The target is the TetR C-terminal Proteobacteria type domain-containing transcriptional regulator from Acinetobacter.

Target sequence: MFITSFEEQNITYRSCSNLRIHLFQTLINFQRHIVLPQNAAFLRLILEQAQRNPALADYIIEQGPKHIQCSISNALTQAHDAGLINCPRPDFSAQFYFGIIRELEWRILMNMKVDEDEQETINYIHYCVDRFLDGHQ

Starting minibinder: MKMTKEEAYKELEKLAKELKKAFKEEDSDKILETMKSISKILREYFGNLPPLFSIIDVFYKFANN

The predicted pose of the binder on its target:
Amino acid sequence: MFITSFEEQNITYRSCSNLRIHLFQTLINFQRHIVLPQNAAFLRLILEQAQRNPALADYIIEQGPKHIQCSISNALTQAHDAGLINCPRPDFSAQFYFGIIRELEWRILMNMKVDEDEQETINYIHYCVDRFLDGHQ
Amino acid sequence: MKMTKEEAYKELEKLAKELKKAFKEEDSDKILETMKSISKILREYFGNLPPLFSIIDVFYKFANN
């Protein structure tokens, strides 16, 4: 495939396991993309330019954060309506979930040299998803 | 626009070079317009791709190789 993708998926959630897989996979896919040096370098460069141009900043927000948050908000809404989780504010929960993405992004953008291998990052992602779902019982 | 996928690839290559020039010139309006043009072609001819990372892939495929 020419381009690695985060595919939007139209998933019908019949169990909490399917939701957990979606939440986990979204974070894993993001992490694997952002650790690629060219992706991190481009993101630093574009963020610098966005400081000078509100329209560019708005576009980046629409094409990145907002796109992911809408996808997660839709999944949470479906799961709540199906009685699988307690999520009265899917919009707020999607923002909360996106905080995990911000942590992963910040580590890379600030060139933080923490002693982490891929497995420790995977362990962190599991922890975050578990705590997130524990909060939606 | 009724381009073939081959013509779309050529247009993406042209836009990637324009994007590189826009970054060098620090022309943020041109950066925005060029990224929009790349995204439009990607969505129209190459499917439902993640918008930001797919633009980055195009940039590095054609402007640094």

Every structure and outcome here is a computed prediction, and none has been measured in a laboratory.

Trial 1 makes the binder edits Glu26Gly, Ile56Met and Asp57Met. Loop residue Glu26 forms a salt bridge with target Arg52. In helix 3, Ile56 rests against target Asn39 and Phe42, while Asp57 grazes target Ile3 and Thr4. The edits are predicted to be tolerated, and the starting design remains the incumbent. Met56 also reaches target Leu43, while Gly26 and Met57 make little contact. The salt bridge may be dispensable, or its loss offset.

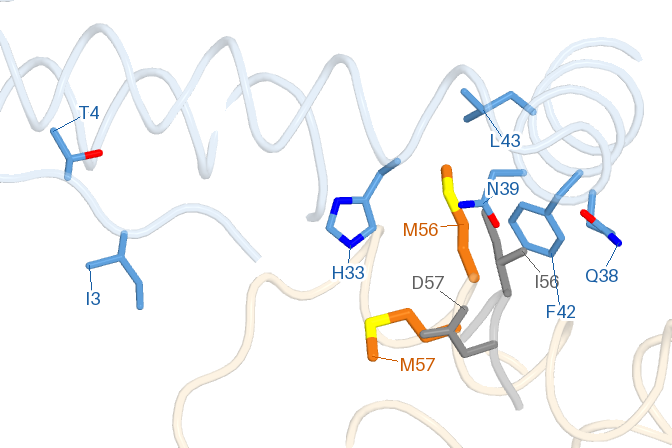
Ile56Met and Asp57Met near target His33, Asn39, Phe42 and Leu43, with old side chains gray, new ones orange and target residues blue. The close-ups each come from a single predicted structure, whose polar contacts are dashed; some don't hold up in repeat predictions, and the text doesn't count them.

Trial 2 combines Ser28Thr, Pro51Asn and Phe59Tyr. Ser28, in helix 2, hydrogen-bonds to target Asn53, loop residue Pro51 lies against target Gln63 and His67, and Phe59, in helix 3, meets target Phe42. This design ranks better and becomes the incumbent, carrying all three edits forward. Thr28 keeps the hydrogen bond and adds packing on target Gln49, plausibly through its extra methyl group. Tyr59 retains target Phe42, Asn51 only skims target Gln63, and binder Leu52 gains target Ile60. No single edit can be credited.

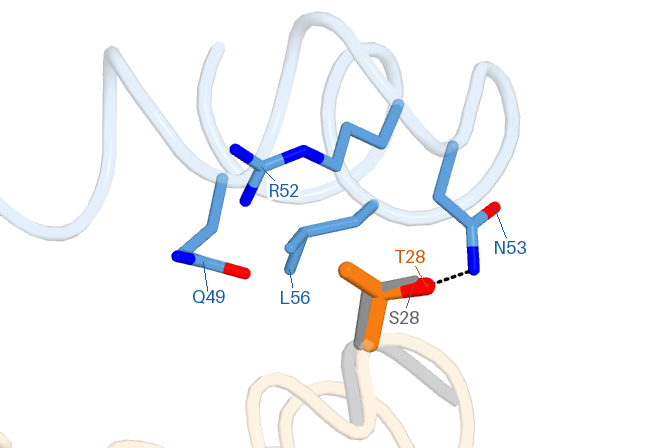
Ser28Thr beside target Gln49, Arg52 and Asn53.

Trial 3 is Tyr60Phe, at a helix 3 residue lying against target Gln38 and Phe42. It ranks level with the incumbent and is not kept. Phenylalanine makes the same contacts, suggesting that the hydroxyl contributes little.

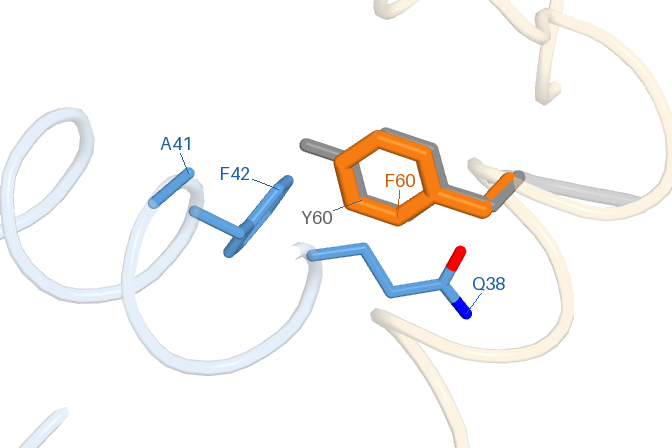
Tyr60Phe with target Gln38 and Phe42.

Trial 4 joins Tyr60Phe to Ser39Phe and Ile56Arg. Ser39, in helix 2, brushes target Tyr59 and Gln63, while Ile56 and Tyr60 share target Phe42. The set is predicted to be tolerated, leaving the incumbent in place. Phe39 packs against the residues serine only brushed, and Arg56 hydrogen-bonds to target His33 and Asn39. Binder Leu19 and Met35 both lose target Phe42, so gains and losses may cancel.

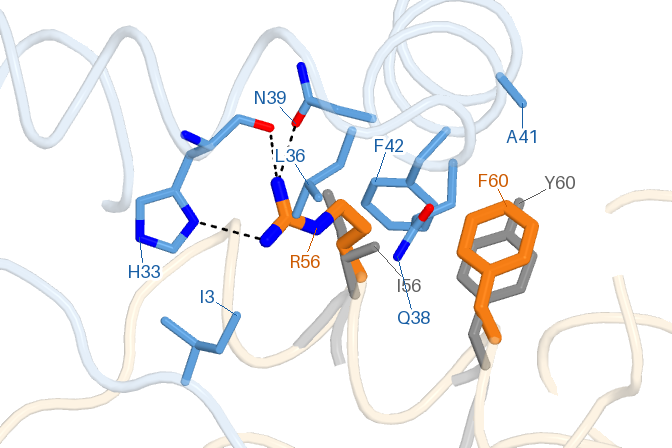
Ile56Arg and Tyr60Phe among target His33, Gln38, Asn39 and Phe42.

Trial 5 brings Glu26Gln, Leu32Phe and Phe53Leu. Glu26 pairs with target Arg52, Leu32 in helix 2 covers target Ala55, Leu56 and Tyr59, and Phe53 in helix 3 meets target Phe30, His33 and Asn39. The variant is expected to be a much weaker binder. Gln26 loses the salt bridge, Phe32 keeps leucine's partners, and Leu53 trades its old neighbors for target Phe6. Since trial 1 tolerates losing that bridge, extra bulk at 32 or the missing ring at 53 is the likelier cause.

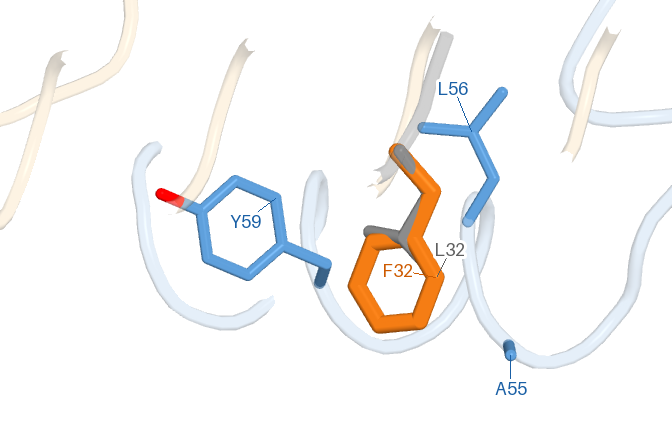
Leu32Phe against target Ala55, Leu56 and Tyr59.

Trial 6 is Asp57Glu, where the aspartate only just reaches target Asn39. The ranking is essentially unchanged, and the incumbent stays. Glu57 finds no lasting partner, consistent with a peripheral position.

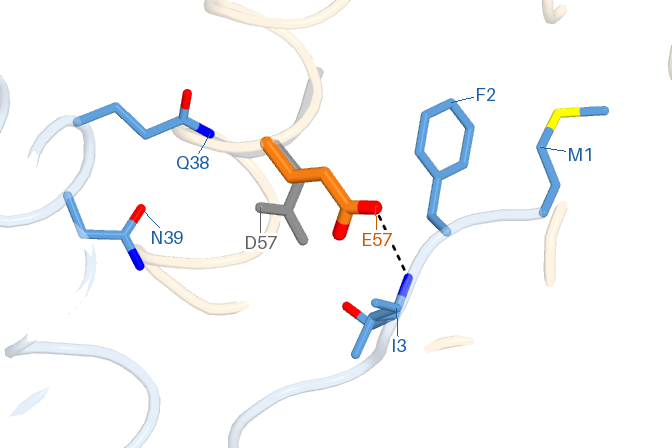
Asp57Glu near target Gln38 and Asn39.

Trial 7 makes Lys36Trp, Ile56Leu and Tyr59Asp. Lys36, in helix 2, leans on target Tyr59, while binder Ile56 and Tyr59 both contact target Phe42. The combination is predicted to be severely damaging. No reliable binding arrangement emerges, so new contacts cannot be read. One plausible cost is putting a charged aspartate, which prefers water, against the ring of target Phe42.

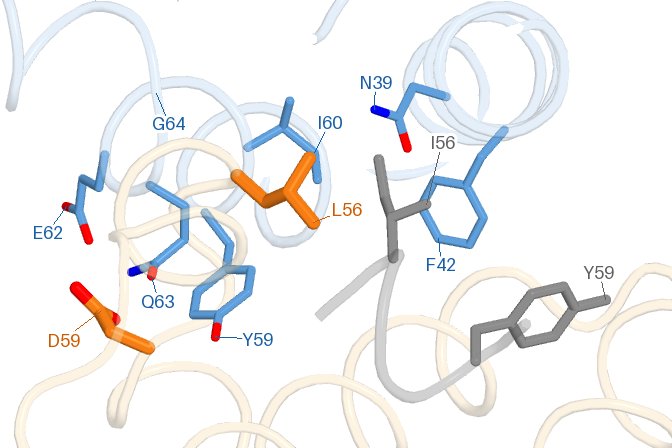
Ile56Leu and Tyr59Asp near target Asn39 and Phe42, with the variant overlaid on the incumbent's pose.

Trial 8 tests Phe23Leu, Phe53Leu and Tyr59Ile. Phe23, in helix 1, spans target Phe42, Leu45, Ile46 and Gln49; Phe53 meets target Phe30, His33 and Asn39; and binder Tyr59 touches target Phe42. The result ranks far worse. The binder shifts, Leu23 loses target Gln49, and Leu53 loses target Asn39, though Ile59 keeps its partner. Smaller aliphatic side chains probably fill these sites less well than rings.

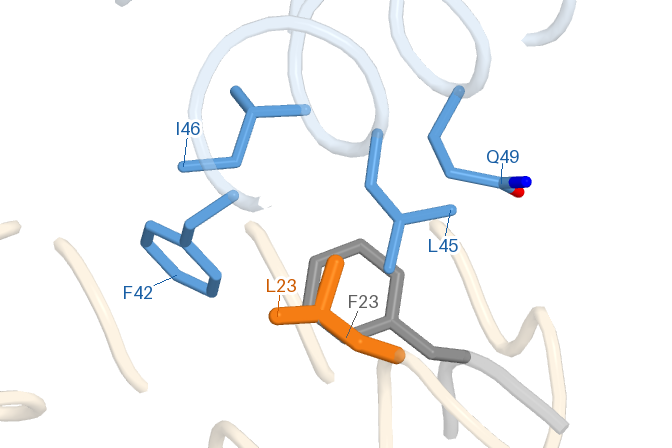
Phe23Leu with target Phe42, Leu45, Ile46 and Gln49.

Trial 9 introduces Glu26Met, Ile31Thr and Leu32Gln. Besides the salt bridge to target Arg52, this touches two helix 2 residues: Ile31, on target Gln49 and Leu56, and Leu32, on target Ala55, Leu56 and Tyr59. Much weaker binding is predicted. Met26 cannot form the bridge, but Thr31 hydrogen-bonds to target Gln49 and Gln32 to the backbone of target Ala55. Those bonds probably fail to repay the cost of drawing polar groups out of water onto target Leu56.

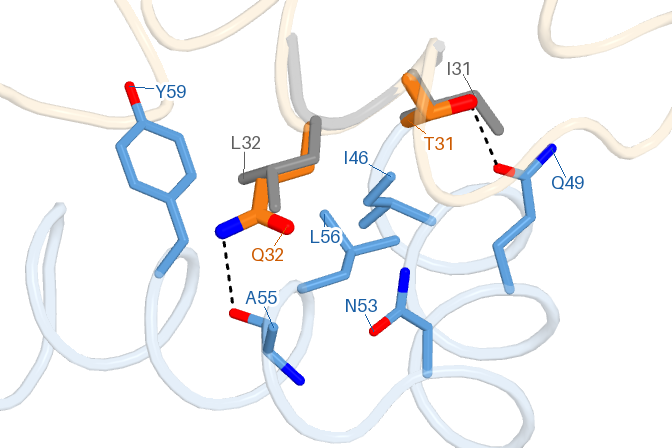
Ile31Thr and Leu32Gln around target Gln49, Ala55, Leu56 and Tyr59.

Trial 10 alters helix 2 with Thr28Ile, Ile31Ala and Met35Gln. Thr28 bonds to target Asn53, Ile31 contacts target Gln49 and Leu56, and Met35 lies among target Phe42, Ile46, Tyr59 and Ile60. The design ranks far below the incumbent, and its placement on the target is uncertain. Removing a hydroxyl, shrinking a hydrophobic side chain and putting an amide in an oily site could each contribute.

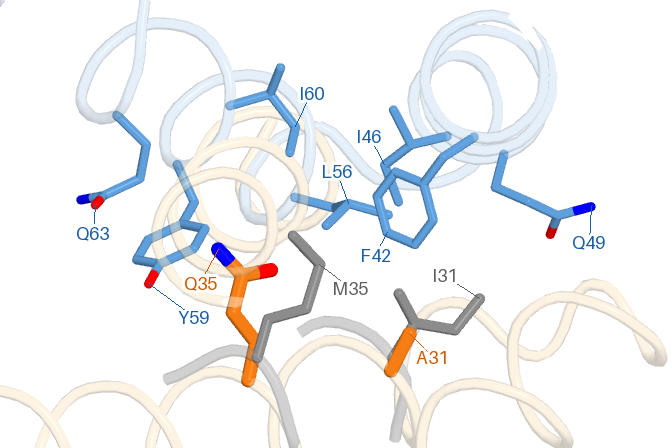
Ile31Ala and Met35Gln near target Ile46, Leu56 and Ile60, with the variant superimposed on the incumbent's pose.

Trial 11 comprises Asn51His, Ile55Tyr and Ile56His. Asn51 skims target Gln63, Ile55 in helix 3 grazes target Tyr59, and Ile56 sits on target Asn39 and Phe42. These edits are predicted to be damaging. All three form hydrogen bonds: His51 to the backbone of target Phe6, Tyr55 to target Tyr59 and Gln63, and His56 to target Asn39. However, binder Leu19 and Met35 lose hydrophobic contacts, perhaps because the new rings hold the surfaces apart.

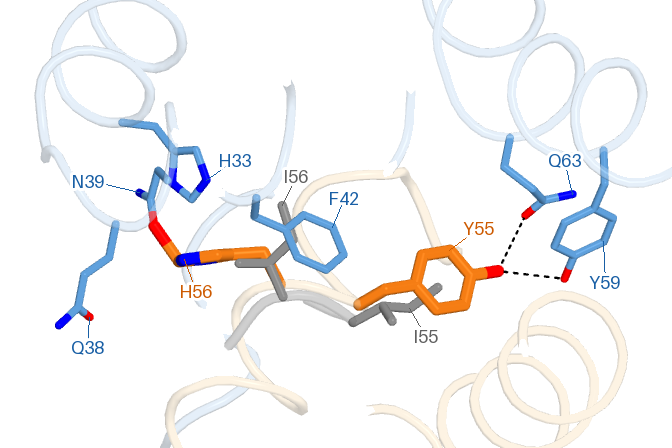
Ile55Tyr and Ile56His among target Asn39, Phe42, Tyr59 and Gln63.

Trial 12 uses Ser39Phe, Asn51Tyr and Ile56Phe. Ser39 and Asn51 lightly touch target Gln63, and Ile56 meets target Asn39 and Phe42. A weaker binder is expected. Phe39 packs on target Tyr59 and Gln63, Tyr51 on target Phe6 and His67, and Phe56 adds target Leu43, but the binder shifts and its Leu19 and Met35 again lose contacts. Phe39 is tolerated in trial 4, so suspicion falls more on the rings at 51 and 56.

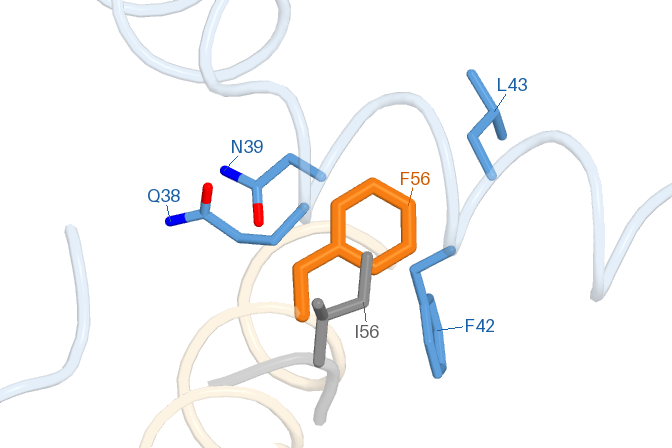
Ile56Phe beside target Asn39, Phe42 and Leu43.

Trial 13 makes Ile31Tyr, Lys36Ile and Pro50Leu. Ile31 rests on target Gln49 and Leu56, Lys36 on target Tyr59, and loop residue Pro50 brushes target Gln63. The variant ranks far worse, with no dependable pose. Tyrosine may be too large for position 31, although losing lysine's reach or proline's rigidity could also matter.

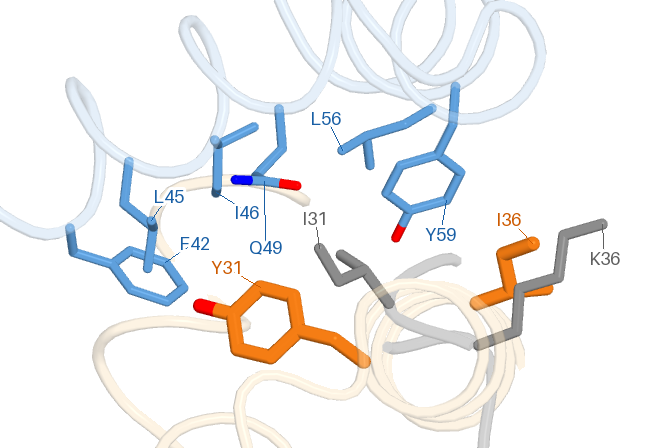
Ile31Tyr and Lys36Ile near target Gln49, Leu56 and Tyr59.

Trial 14 is Phe23Trp, at the ring spanning target Phe42, Leu45, Ile46 and Gln49. This one edit is predicted to be highly damaging. Trp23 keeps the hydrophobic partners but loses target Gln49, as leucine does in trial 8. The site seems to require phenylalanine's particular shape, with more surface being no substitute.

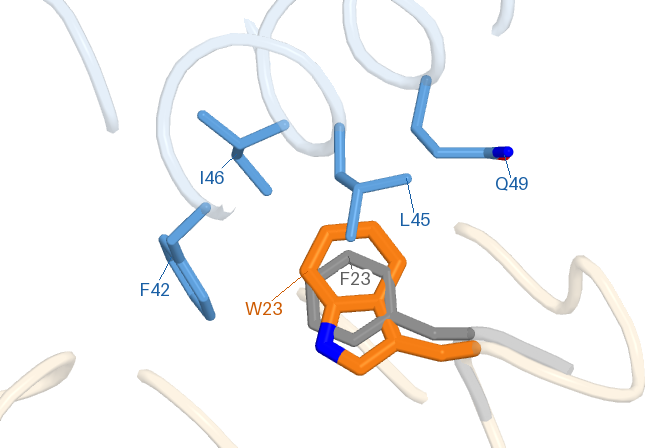
Phe23Trp against target Phe42, Leu45, Ile46 and Gln49.

Trial 15 combines Leu32Ile, Lys36Met and Ile55Glu. All three original residues touch target Tyr59, Ile55 only faintly, and Leu32 also covers target Ala55 and Leu56. The design is expected to bind much more weakly, and it cannot be placed with confidence. Altered branching at 32 or the charge changes around target Tyr59 might be responsible, but no contacts are available to decide.

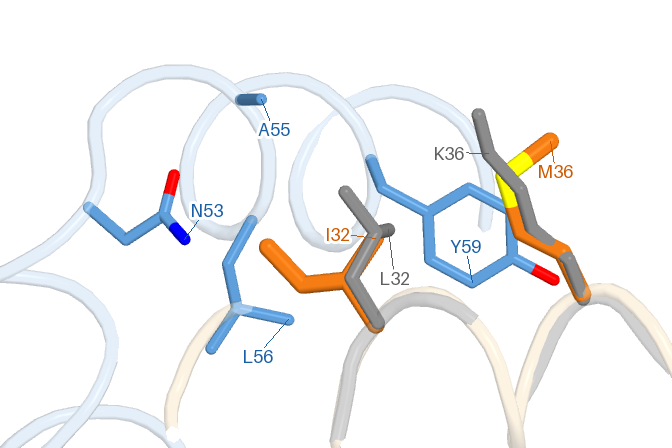
Leu32Ile and Lys36Met near target Ala55, Leu56 and Tyr59, with the variant overlaid on the incumbent's pose.

Trial 16 brings Asp29Thr, Ile31Leu and Leu52Trp. Asp29, in helix 2, hydrogen-bonds to target Asn53, Ile31 contacts target Gln49 and Leu56, and Leu52, in helix 3, meets target Ile60. The ranking falls sharply. Thr29 loses the bond, while Leu31 keeps its partners. Trp52 extends to target Phe42 and Ile46 as binder Met35 loses target Phe42 and Ile60, suggesting that the large ring crowds its neighbor.

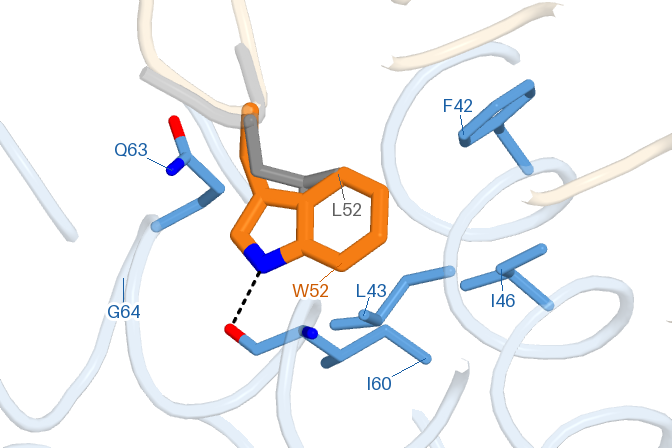
Leu52Trp among target Phe42, Ile46 and Ile60.

Trial 17 tests Met35Trp, Asn51His and Asp57Thr. Met35 contacts target Phe42, Ile46, Tyr59 and Ile60, while Asn51 and Asp57 graze target Gln63 and Asn39, respectively. The predicted damage is large. Trp35 keeps methionine's partners, His51 makes only glancing contacts, and Thr57 reaches target Phe2 and Ile3. Binder Leu19 loses target Phe42 and binder Leu52 loses target Ile60, so tryptophan may be acting as a wedge.

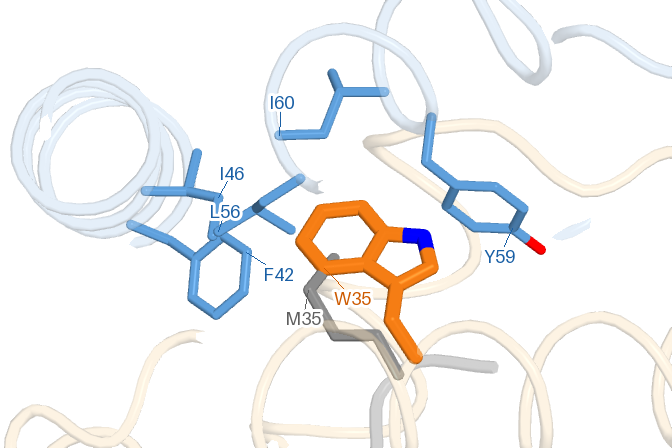
Met35Trp with target Phe42, Ile46, Tyr59 and Ile60.

Trial 18 is Tyr60Asn, replacing the ring that lies against target Gln38 and Phe42. The edit is predicted to be advantageous and joins the incumbent. Asn60 gives up target Phe42, keeps target Gln38 and hydrogen-bonds to target Asn39. Binder Leu52, Ile55 and Ile56 gain packing on target Gln63, Tyr59 and Leu43, respectively. A small amide probably suits these polar neighbors better than either ring and lets helix 3 settle.

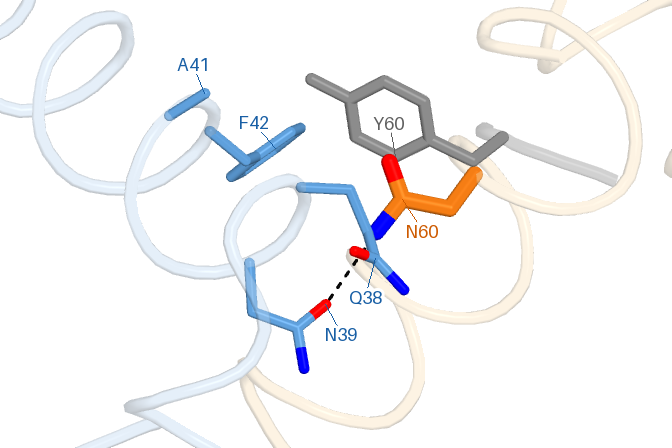
Tyr60Asn beside target Gln38, Asn39 and Phe42.

Trial 19 makes Glu26Tyr, Ser39Gly and Asn60Lys. Glu26 now packs on target Gln49 and has a backbone hydrogen bond with target Arg52, Ser39 brushes target Tyr59 and Gln63, and Asn60 bonds to target Asn39. The variant ranks worse. Tyr26 and Lys60 preserve those interactions, Gly39 has no lasting contact, and binder Asp57 swaps a hydrogen bond to target His33 for bonds to target Ser5. The contacts offer no clear explanation, though glycine may destabilize helix 2.

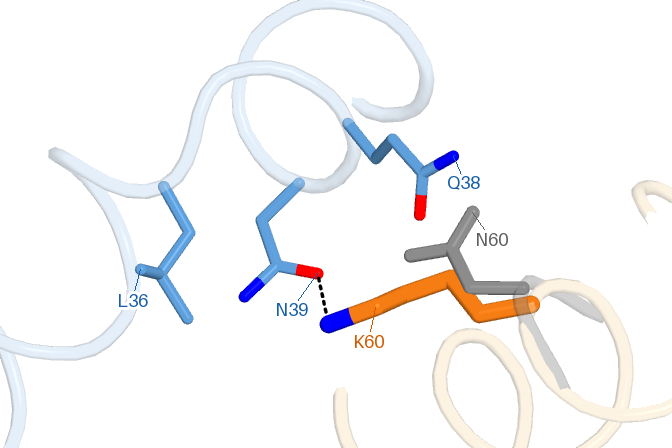
Asn60Lys near target Leu36, Gln38 and Asn39.

The best design overall comes from trial 18. It carries Ser28Thr, Pro51Asn, Phe59Tyr and Tyr60Asn, ranks better than the start, and has a confidently predicted interface.

Final sequence: MKMTKEEAYKELEKLAKELKKAFKEEDTDKILETMKSISKILREYFGNLPNLFSIIDVYNKFANN

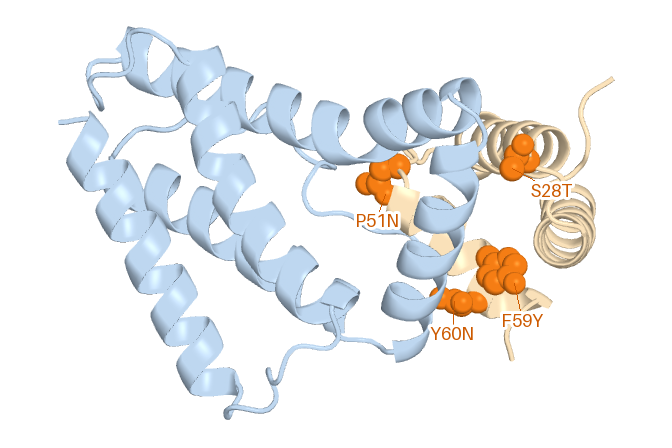
The final complex, with the target pale blue, the binder pale orange and side chains that differ from the start as orange spheres.

The predictions favor a closely fitted hydrophobic center. On the binder, that means phenylalanine at 23 over target Phe42, Leu45 and Ile46, isoleucine at 31 and leucine at 32 over target Leu56, and methionine at 35 with leucine at 52 around target Ile60. Binder Leu19, Ile56 and an aromatic residue at 59 surround target Phe42, Phe53 meets target Phe30 and His33, and Lys36 lies along target Tyr59. At the edges, short polar side chains are favored: Thr28 and Asp29 for target Asn53, and Asn60 for target Asn39. Binder positions 26 and 57 appear more forgiving.

The predictions disfavor tryptophan at binder position 23 and, less certainly because those edits come in groups, larger rings at 31, 32, 35, 51, 52 and 56, polar residues in the hydrophobic center, and loss of the rings at 53 and 59. Added contacts are not enough to improve the ranking, and seem most useful when the existing packing is left largely intact.